The target is a winged helix DNA-binding domain-containing protein from Brevundimonas, possibly a single domain of it.

Target sequence: MTAEPSVDPAFSHRLRTGVMAYLSTAEAADFTELALALAAPNNSLSSHLTRLETAGYIELRRGFLGRKPRTRVVLTVTGRAAWERYLGALG

Starting nanobody (VHH) binder, numbered sequentially along the chain: EVQLVESGGGLVQAGESLRLSCAASGSISSFVYSGWYRQPPGKQREGVAAIHFNGIINYAESVKGRFAISKANAKNTVYLQMNSLRPEDTAVYYCKVIHRKRSYWGQGTQVTVSS

Here is the predicted structure of the unmutated complex.
């Protein structure tokens, strides 16, 4: 079994690549902002974020905005490097 | 400094098509994020479609296969082709772009789909 260039399993789904593309160019994003921006249902986004977090590519930082729980989604150094390798252009 | 002008909305019958345009002013050659959102009557705003600087596209499940987002960088314009429209697609549609870490929103265009 080969680990050829398109094989990073974290990037095999459009929603996860959408998350990485968005985070690579924007400031830190709240979960709600990200769900709206990527047109994703909350449960679907949450599942895919867990996969990215397990890969070490993002960090989920839980906190509050006023009385309401909020989760921030932050690109890690490892995630940025992996994303740049995926893009192939070292962009 | 980026101004967005949405057009193409209107009243149509179920099953018909519309194409929305979101034209950006200024000399912007590309956006790092372009998205369409909608706010149905009495509901919260929801995302519809997104296109990223690297060409990755995301769609809401409810519009997948019916709507297509695209952009023409030379015209600084983002499009949403809406086919097989349903009454449930009735909403005010907004475009959002991100340029140089700043978000810009249009004022919205009404789409009404009657049965």
């Amino acid at each position: 079994m080969t680990a050829e260039p398109s094989v990073d399993p974290a990037f095999s789904h459009r929603l996860r690549t959408g998350v990485m593309a968005y985070l690579s160019t924007a400031e830190a994003a709240d979960f709600t902002e990200l769900a709206l921006a990527l047109a994703a249902p909350n449960n679907s986004l949450s599942s895919h974020l867990t996969r990215l977090e397990t890969a070490g590519y993002i960090e989920l930082r839980r906190g509050f905005l006023g009385r309401k729980p909020r989760t921030r989604v932050v690109l890690t150094v490892t995630g940025r490097a992996a994303w740049e390798r995926y893009l192939g252009a070292l962009g | 400094e980026v101004q967005l002008v949405e057009s193409g909305g209107g009243l149509v019958q179920a099953g018909e098509s519309l194409r929305l345009s979101c034209a950006a002013s200024g000399s912007i050659s590309s956006f790092v994020y372009s998205g369409w959102y909608r706010q149905p009557p009495g509901k919260q705003r929801e995302g519809v479609a997104a296109i990223h600087f690297n060409g990755i596209i995301n769609y809401a499940e409810s519009v997948k296969g019916r709507f297509a987002i695209s952009k023409a960088n030379a015209k600084n314009t983002v499009y949403l082709q809406m086919n097989s429209l349903r009454p449930e697609d009735t909403a005010v549609y907004y475009c959002k772009v991100i340029h140089r870490k700043r978000s810009y929103w249009g004022q919205g265009t009404q789409v009404t789909v009657s049965s």

All structures and binding outcomes described here come from computation, and none has been measured experimentally.

Round 1 combines Y33→I in the binder's CDR1 with H52→M in CDR2. For this variant, predicted affinity for the target falls sharply relative to the parent sequence, here the starting design. In the parent, Y33 lies against target Y22 and A37 and hydrogen-bonds to the A37 backbone, while H52 rests on target A21 and Y22. Both rings give way to aliphatic side chains, and no reliable binding arrangement emerges. The paired result does not separate the two mutations, and neither is kept.

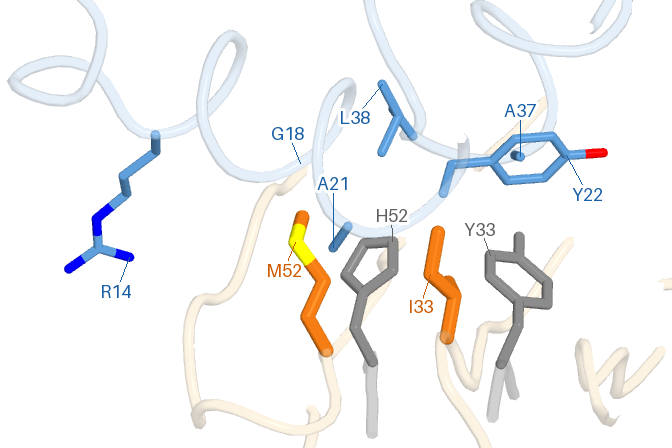
Y33→I and H52→M near target A21, Y22 and A37, with old side chains in gray, new ones in orange and target residues in blue. In every panel, a dashed line is a polar contact in that particular model; the description keeps to bonds found in a majority of the models.

Round 2 tests H52→M alone. Carrying it, the binder is predicted to attach to the target much less firmly, and its position becomes uncertain. Replacing H52 is therefore enough to unsettle the modelled complex, even with Y33 intact. Flexible methionine may be a poor substitute for a compact, polar ring against the target helix bearing A21 and Y22. The parent sequence is retained.

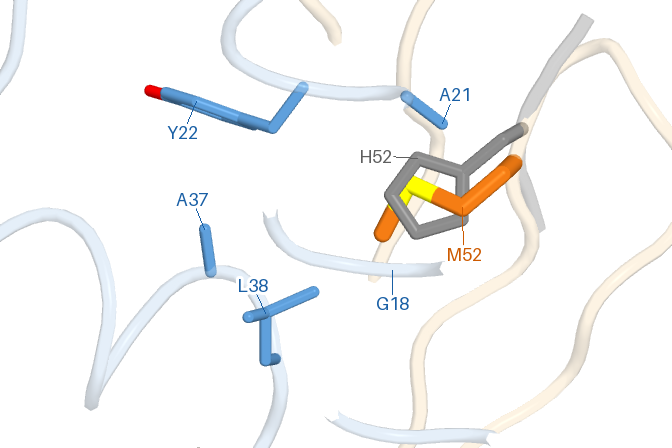
H52→M beside target G18, A21 and Y22.

Round 3 introduces H52→F. With this mutation, the binder is expected to bind far worse than the parent sequence. Phenylalanine preserves a flat ring where histidine meets target A21 and Y22, yet the binder cannot be placed reliably. Together with the methionine result, this suggests that the site depends on histidine's small size or its polar nitrogens. H52 stays.

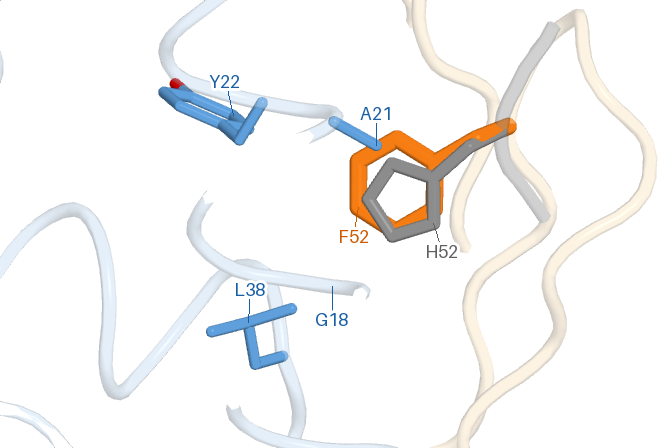
H52→F beside target G18, A21 and Y22.

Round 4 makes K101→S in CDR3. Computed affinity for the target drops steeply relative to the parent sequence. K101 only grazes target T25 and the loop residue E27, but the serine variant has no well-defined binding mode. Serine has neither the reach nor the charge of lysine, although such marginal contacts do not explain so large an effect. The mutation is discarded.

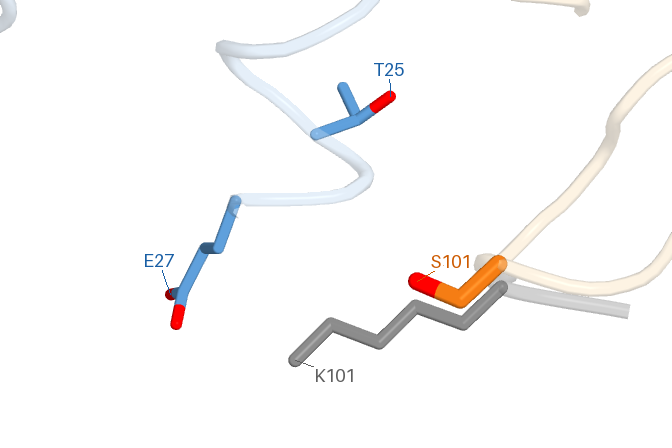
K101→S near target T25 and E27.

Round 5 pairs Y33→F with K101→T. Carrying both, the binder is predicted to hold the target much less firmly. Phenylalanine lacks the hydroxyl with which tyrosine can hydrogen-bond to the backbone of target A37, and threonine shortens the side chain near target T25 and E27. The complex cannot be modelled with confidence, and either change could be responsible. Neither is carried forward.

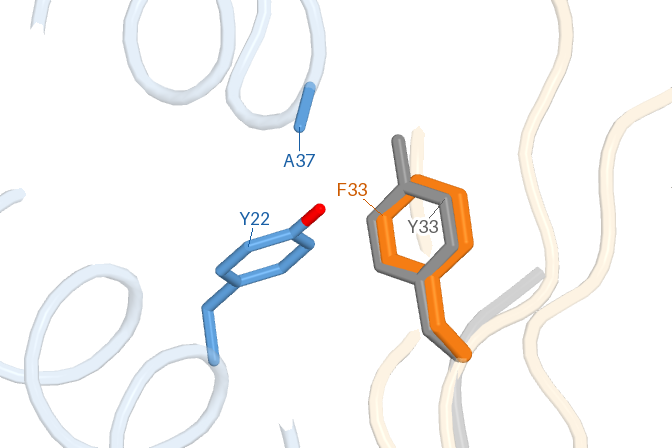
Y33→F near target Y22 and A37, with the variant superimposed on the earlier design's pose.

Round 6 tests Y33→R. The resulting binder is expected to bind far worse than the parent sequence. Arginine can donate hydrogen bonds, but it puts a flexible, charged chain where an aromatic ring lay against target Y22 and A37. No dependable placement is found, which suggests that hydrogen-bonding capacity alone cannot replace tyrosine's fit. Y33 is retained.

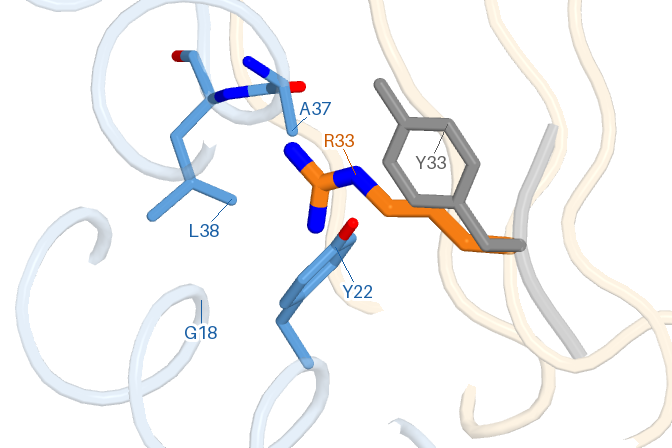
Y33→R near target Y22, A37 and L38, with the variant superimposed on the earlier design's pose.

Round 7 introduces N54→I in CDR2. For this variant, predicted affinity falls relative to the parent sequence. N54 makes only glancing contact with target A21, W83 and L87, whereas isoleucine settles against the hydrophobic W83 and L87. Meanwhile, the neighbouring binder residue F53 loses its contact with target T25. The local gain may be outweighed by that disturbance of the loop, and the parent is unchanged.

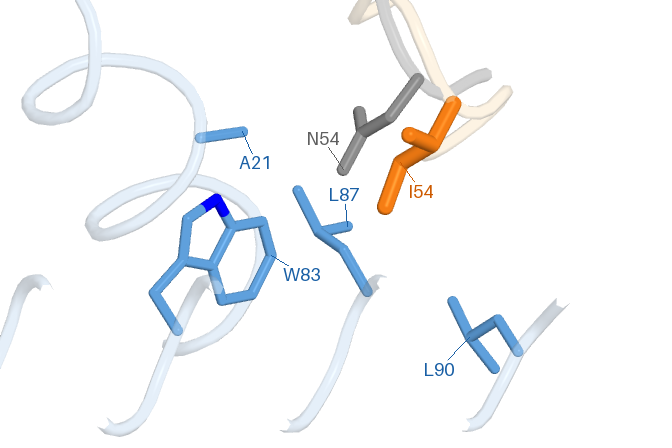
N54→I near target A21, W83 and L87.

Round 8 combines Y59→W in CDR2 with K101→E in CDR3. Carrying these mutations, the binder is predicted to attach less firmly. Y59 only skims target A39, while tryptophan leans against target R14. Glutamate at 101 keeps a faint contact with target T25 but none with E27, as might be expected of like charges. However, this pair does less harm than K101→S alone, so charge is an incomplete explanation for position 101. The individual effects are unresolved, and both mutations are dropped.

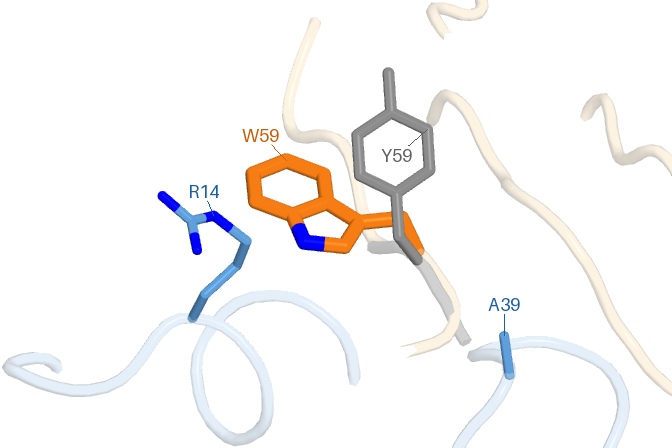
Y59→W near target R14 and A39.

Round 9 pairs Y33→F with Y59→R. With both, the binder is expected to bind much worse than the parent sequence. The first removes the hydroxyl near the backbone of target A37, and the second adds positive charge at a position that scarcely reaches target A39. The binding arrangement becomes uncertain. Both variants containing F33 fare badly, which is consistent with a role for the hydroxyl, although neither isolates it. The parent is kept.

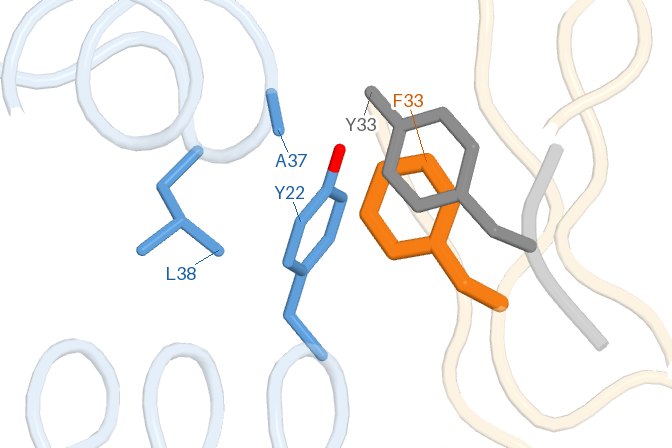
Y33→F near target Y22, A37 and L38.

Round 10 makes N58→W in CDR2. Predicted affinity for the target falls far below that of the parent sequence. N58 hydrogen-bonds to the backbone of target R14 and sits against target L38. Tryptophan is much bulkier and probably cannot reproduce the amide's hydrogen-bond geometry in this space. The variant yields no trustworthy model of the complex, and N58 stays.

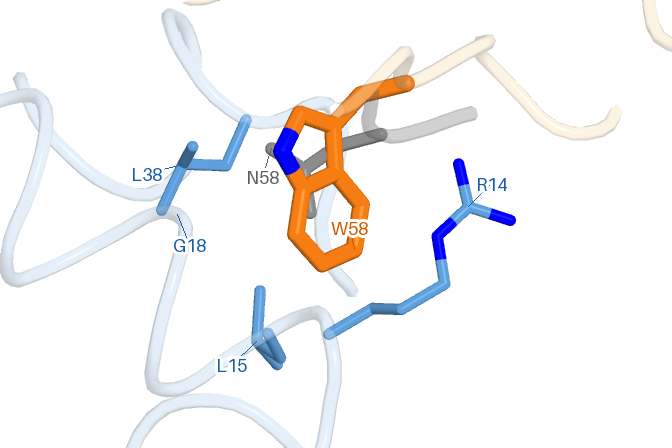
N58→W near target R14, L15 and L38.

Round 11 introduces I56→V and I57→W, both in CDR2. Carrying the pair, the binder is predicted to grip the target less firmly. I56 contacts target T17 and W83, and the shorter valine retains only T17. At position 57, tryptophan turns a slight touch on target R14 into closer packing. As in round 8, a tryptophan against R14 accompanies a poorer outcome, but its own contribution is unknown. Neither mutation is adopted.

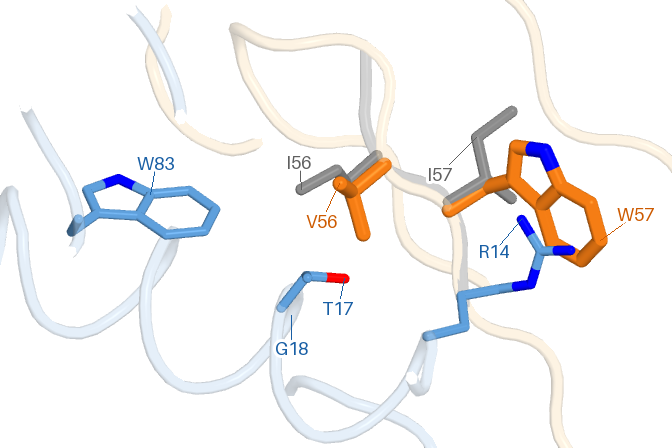
I56→V and I57→W near target R14, T17 and W83.

Round 12 combines I56→G with Y59→I. This binder is expected to bind far better than the parent sequence. Glycine gives up the contacts of I56 with target T17 and W83 and forms no lasting ones of its own. Isoleucine at 59 brushes target L38 as well as A39, which tyrosine also skimmed. Elsewhere in the binder, F53 gains contacts with target A21 and L87, and H52 loses its contact with target Y22.

These shifts suggest that CDR2 settles differently on the target, perhaps because glycine frees space and permits backbone conformations unavailable to isoleucine or valine. Neither mutation is tested alone, so the gain belongs to the pair. Both enter the new parent sequence.

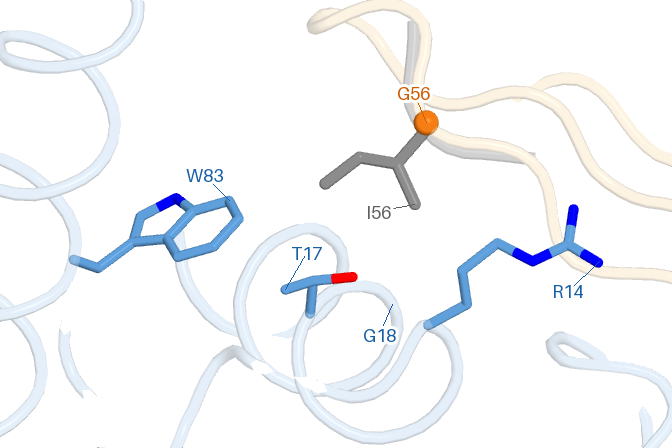
I56→G near target R14, T17 and W83.

Round 13 tests F53→Y in CDR2. For this variant, computed affinity stays about level with that of the parent sequence. Tyrosine keeps phenylalanine's contacts with target A21 and L87, adds one with T25, and hydrogen-bonds to target S24 and W83. The extra interactions bring no clear benefit, possibly because they only repay the cost of removing water from the polar groups. F53 is retained.

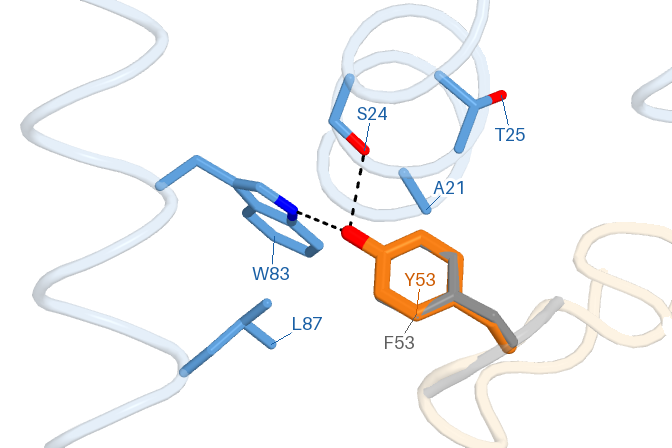
F53→Y among target A21, S24, T25, W83 and L87.

Round 14 applies H52→F to the current parent sequence. Carrying it, the binder is predicted to attach much less firmly. H52 now rests on target G18 and A21, whose minimal side chains let a ring approach the helix closely. Phenylalanine again leaves the binder without a reliable position, plausibly because this close fit does not suit a larger, nonpolar ring. Histidine stays.

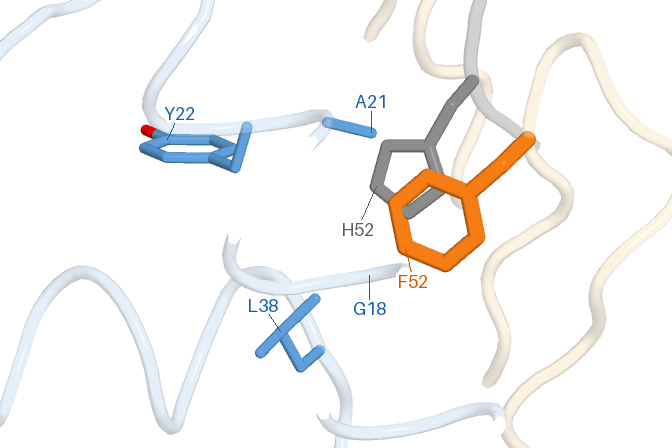
H52→F beside target G18, A21 and Y22.

Round 15 introduces N54→Y. With this mutation, the binder is expected to bind better than the parent sequence. In the parent, N54 contacts target L87. Tyrosine lies against both W83 and L87 and hydrogen-bonds to target T17, although binder F53 loses its contact with target A21. Isoleucine reached the same hydrophobic pair in round 7 without benefit, so the aromatic ring or the hydrogen bond may make the difference. The two mutations are made in different parents, however, and the changes at 56 and 59 may also matter. N54→Y joins the parent sequence.

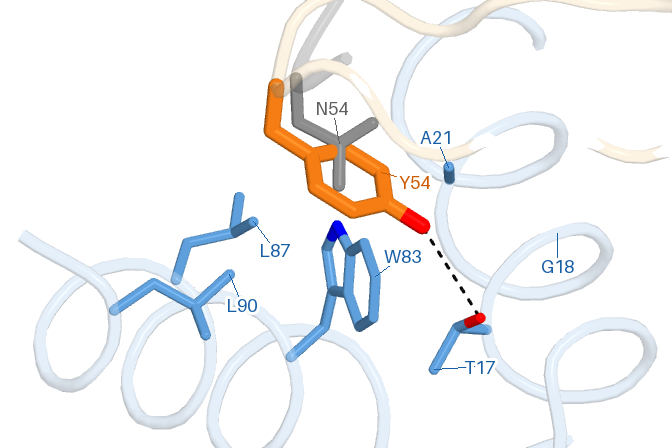
N54→Y near target T17, W83 and L87.

Round 16 applies Y33→R to the updated parent sequence. Predicted affinity for the target falls sharply. Y33 still lies against target Y22 and A37 and hydrogen-bonds to the A37 backbone, and with arginine the modelled complex is again uncertain. The changes in CDR2 apparently do not relieve the dependence on this CDR1 tyrosine, which is kept.

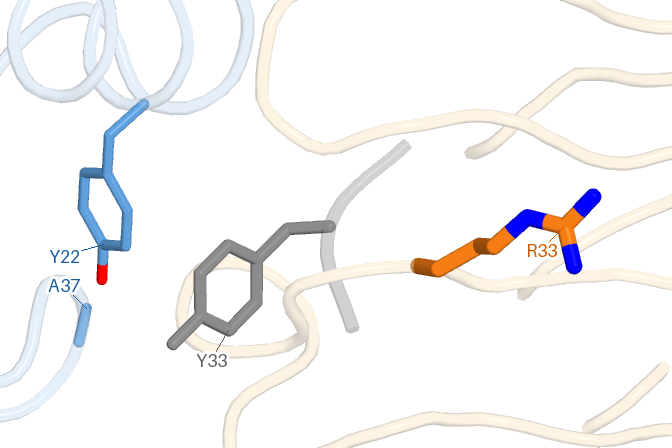
Y33→R near target Y22 and A37.

Round 17 makes N58→S. Carrying this mutation, the binder is predicted to hold the target much less firmly. Serine preserves the contact with target L38 but loses asparagine's hydrogen bond to the backbone of target R14, probably because it is too short. Since both a larger and a smaller replacement fare badly, the length and geometry of the amide appear important. N58 is retained.

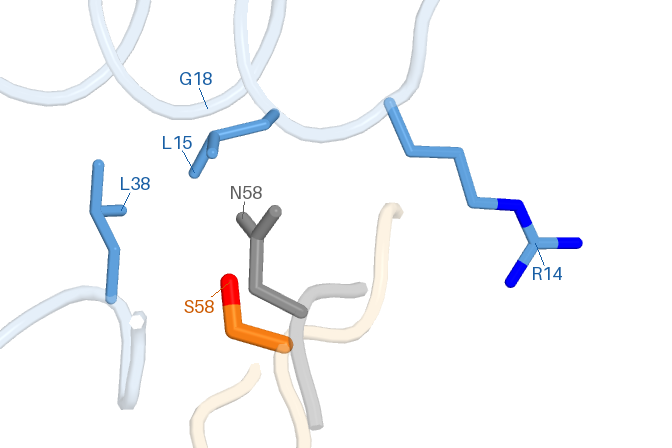
N58→S near target R14 and L38.

Round 18 tests A50→W in CDR2. The variant is expected to bind far worse than the parent sequence. A50 makes only light contact with target A37, which also meets binder Y33 and the framework residue Y37. With tryptophan, no credible binding arrangement is found, suggesting that there is too little room here for a large ring. The mutation is not kept.

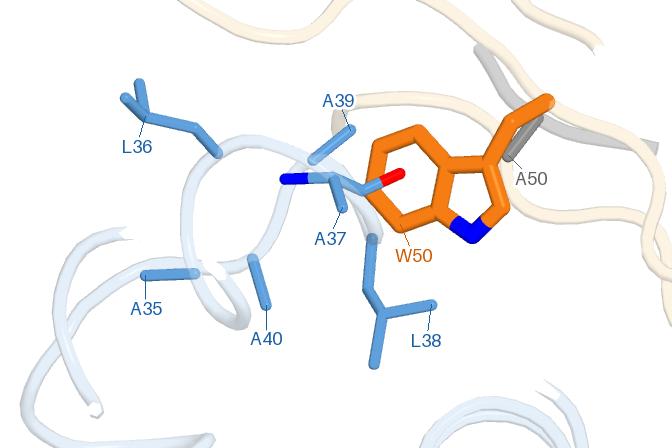
A50→W near target L36, A37 and L38, with the variant superimposed on the earlier design's pose.

The best design overall is the round 15 variant, which carries N54→Y, I56→G and Y59→I. Its interface is modelled with confidence, and it is predicted to bind far better than the starting design.

Final sequence: EVQLVESGGGLVQAGESLRLSCAASGSISSFVYSGWYRQPPGKQREGVAAIHFYGGINIAESVKGRFAISKANAKNTVYLQMNSLRPEDTAVYYCKVIHRKRSYWGQGTQVTVSS

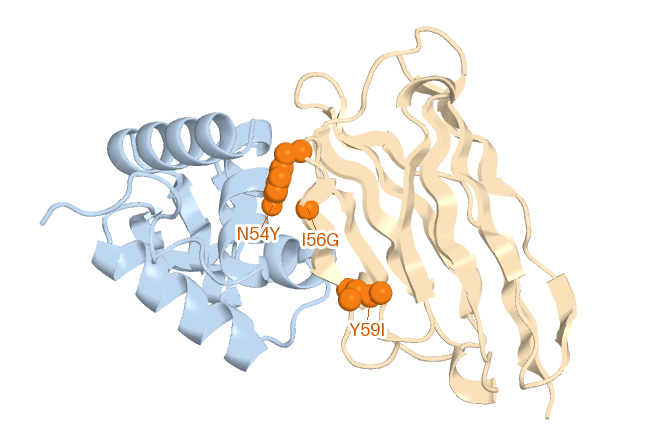
The final complex, with the target in pale blue, the binder in pale orange and the side chains that differ from the start as orange spheres.

Against this target, the predictions favor keeping three binder residues that fit closely to its helices. Position 33 calls for tyrosine, which meets target Y22 and A37 and hydrogen-bonds to the A37 backbone. Position 52 calls for histidine's compact, polar ring against target G18 and A21, and position 58 for asparagine, which reaches the backbone of target R14 beside L38. The modelled gains lie in CDR2, with glycine at 56 and isoleucine at 59 as a pair, followed by a tyrosine at 54 that covers target W83 and L87 and hydrogen-bonds to T17. Phenylalanine and tyrosine serve about equally at 53 in the parent where they are compared.

Lysine remains the favored residue at 101, where it forms a salt bridge with target E27 in the final model. The interface is completed by binder V32 on target T25, binder Y37 on target L36 and A37, the backbone of binder I57 hydrogen-bonded to target R14, and binder K96 and I98, which respectively hydrogen-bond to and rest against target Y22. Of these, only I57 is varied, and never alone.

The predictions disfavor arginine at 33, methionine or phenylalanine at 52, tryptophan at 50 or 58, and serine at 58 or 101, as well as isoleucine at 54 in the starting design. They also caution against adding contacts for their own sake, since several variants gain packing or hydrogen bonds without improving, while the pair with the largest predicted gain removes a contacting side chain.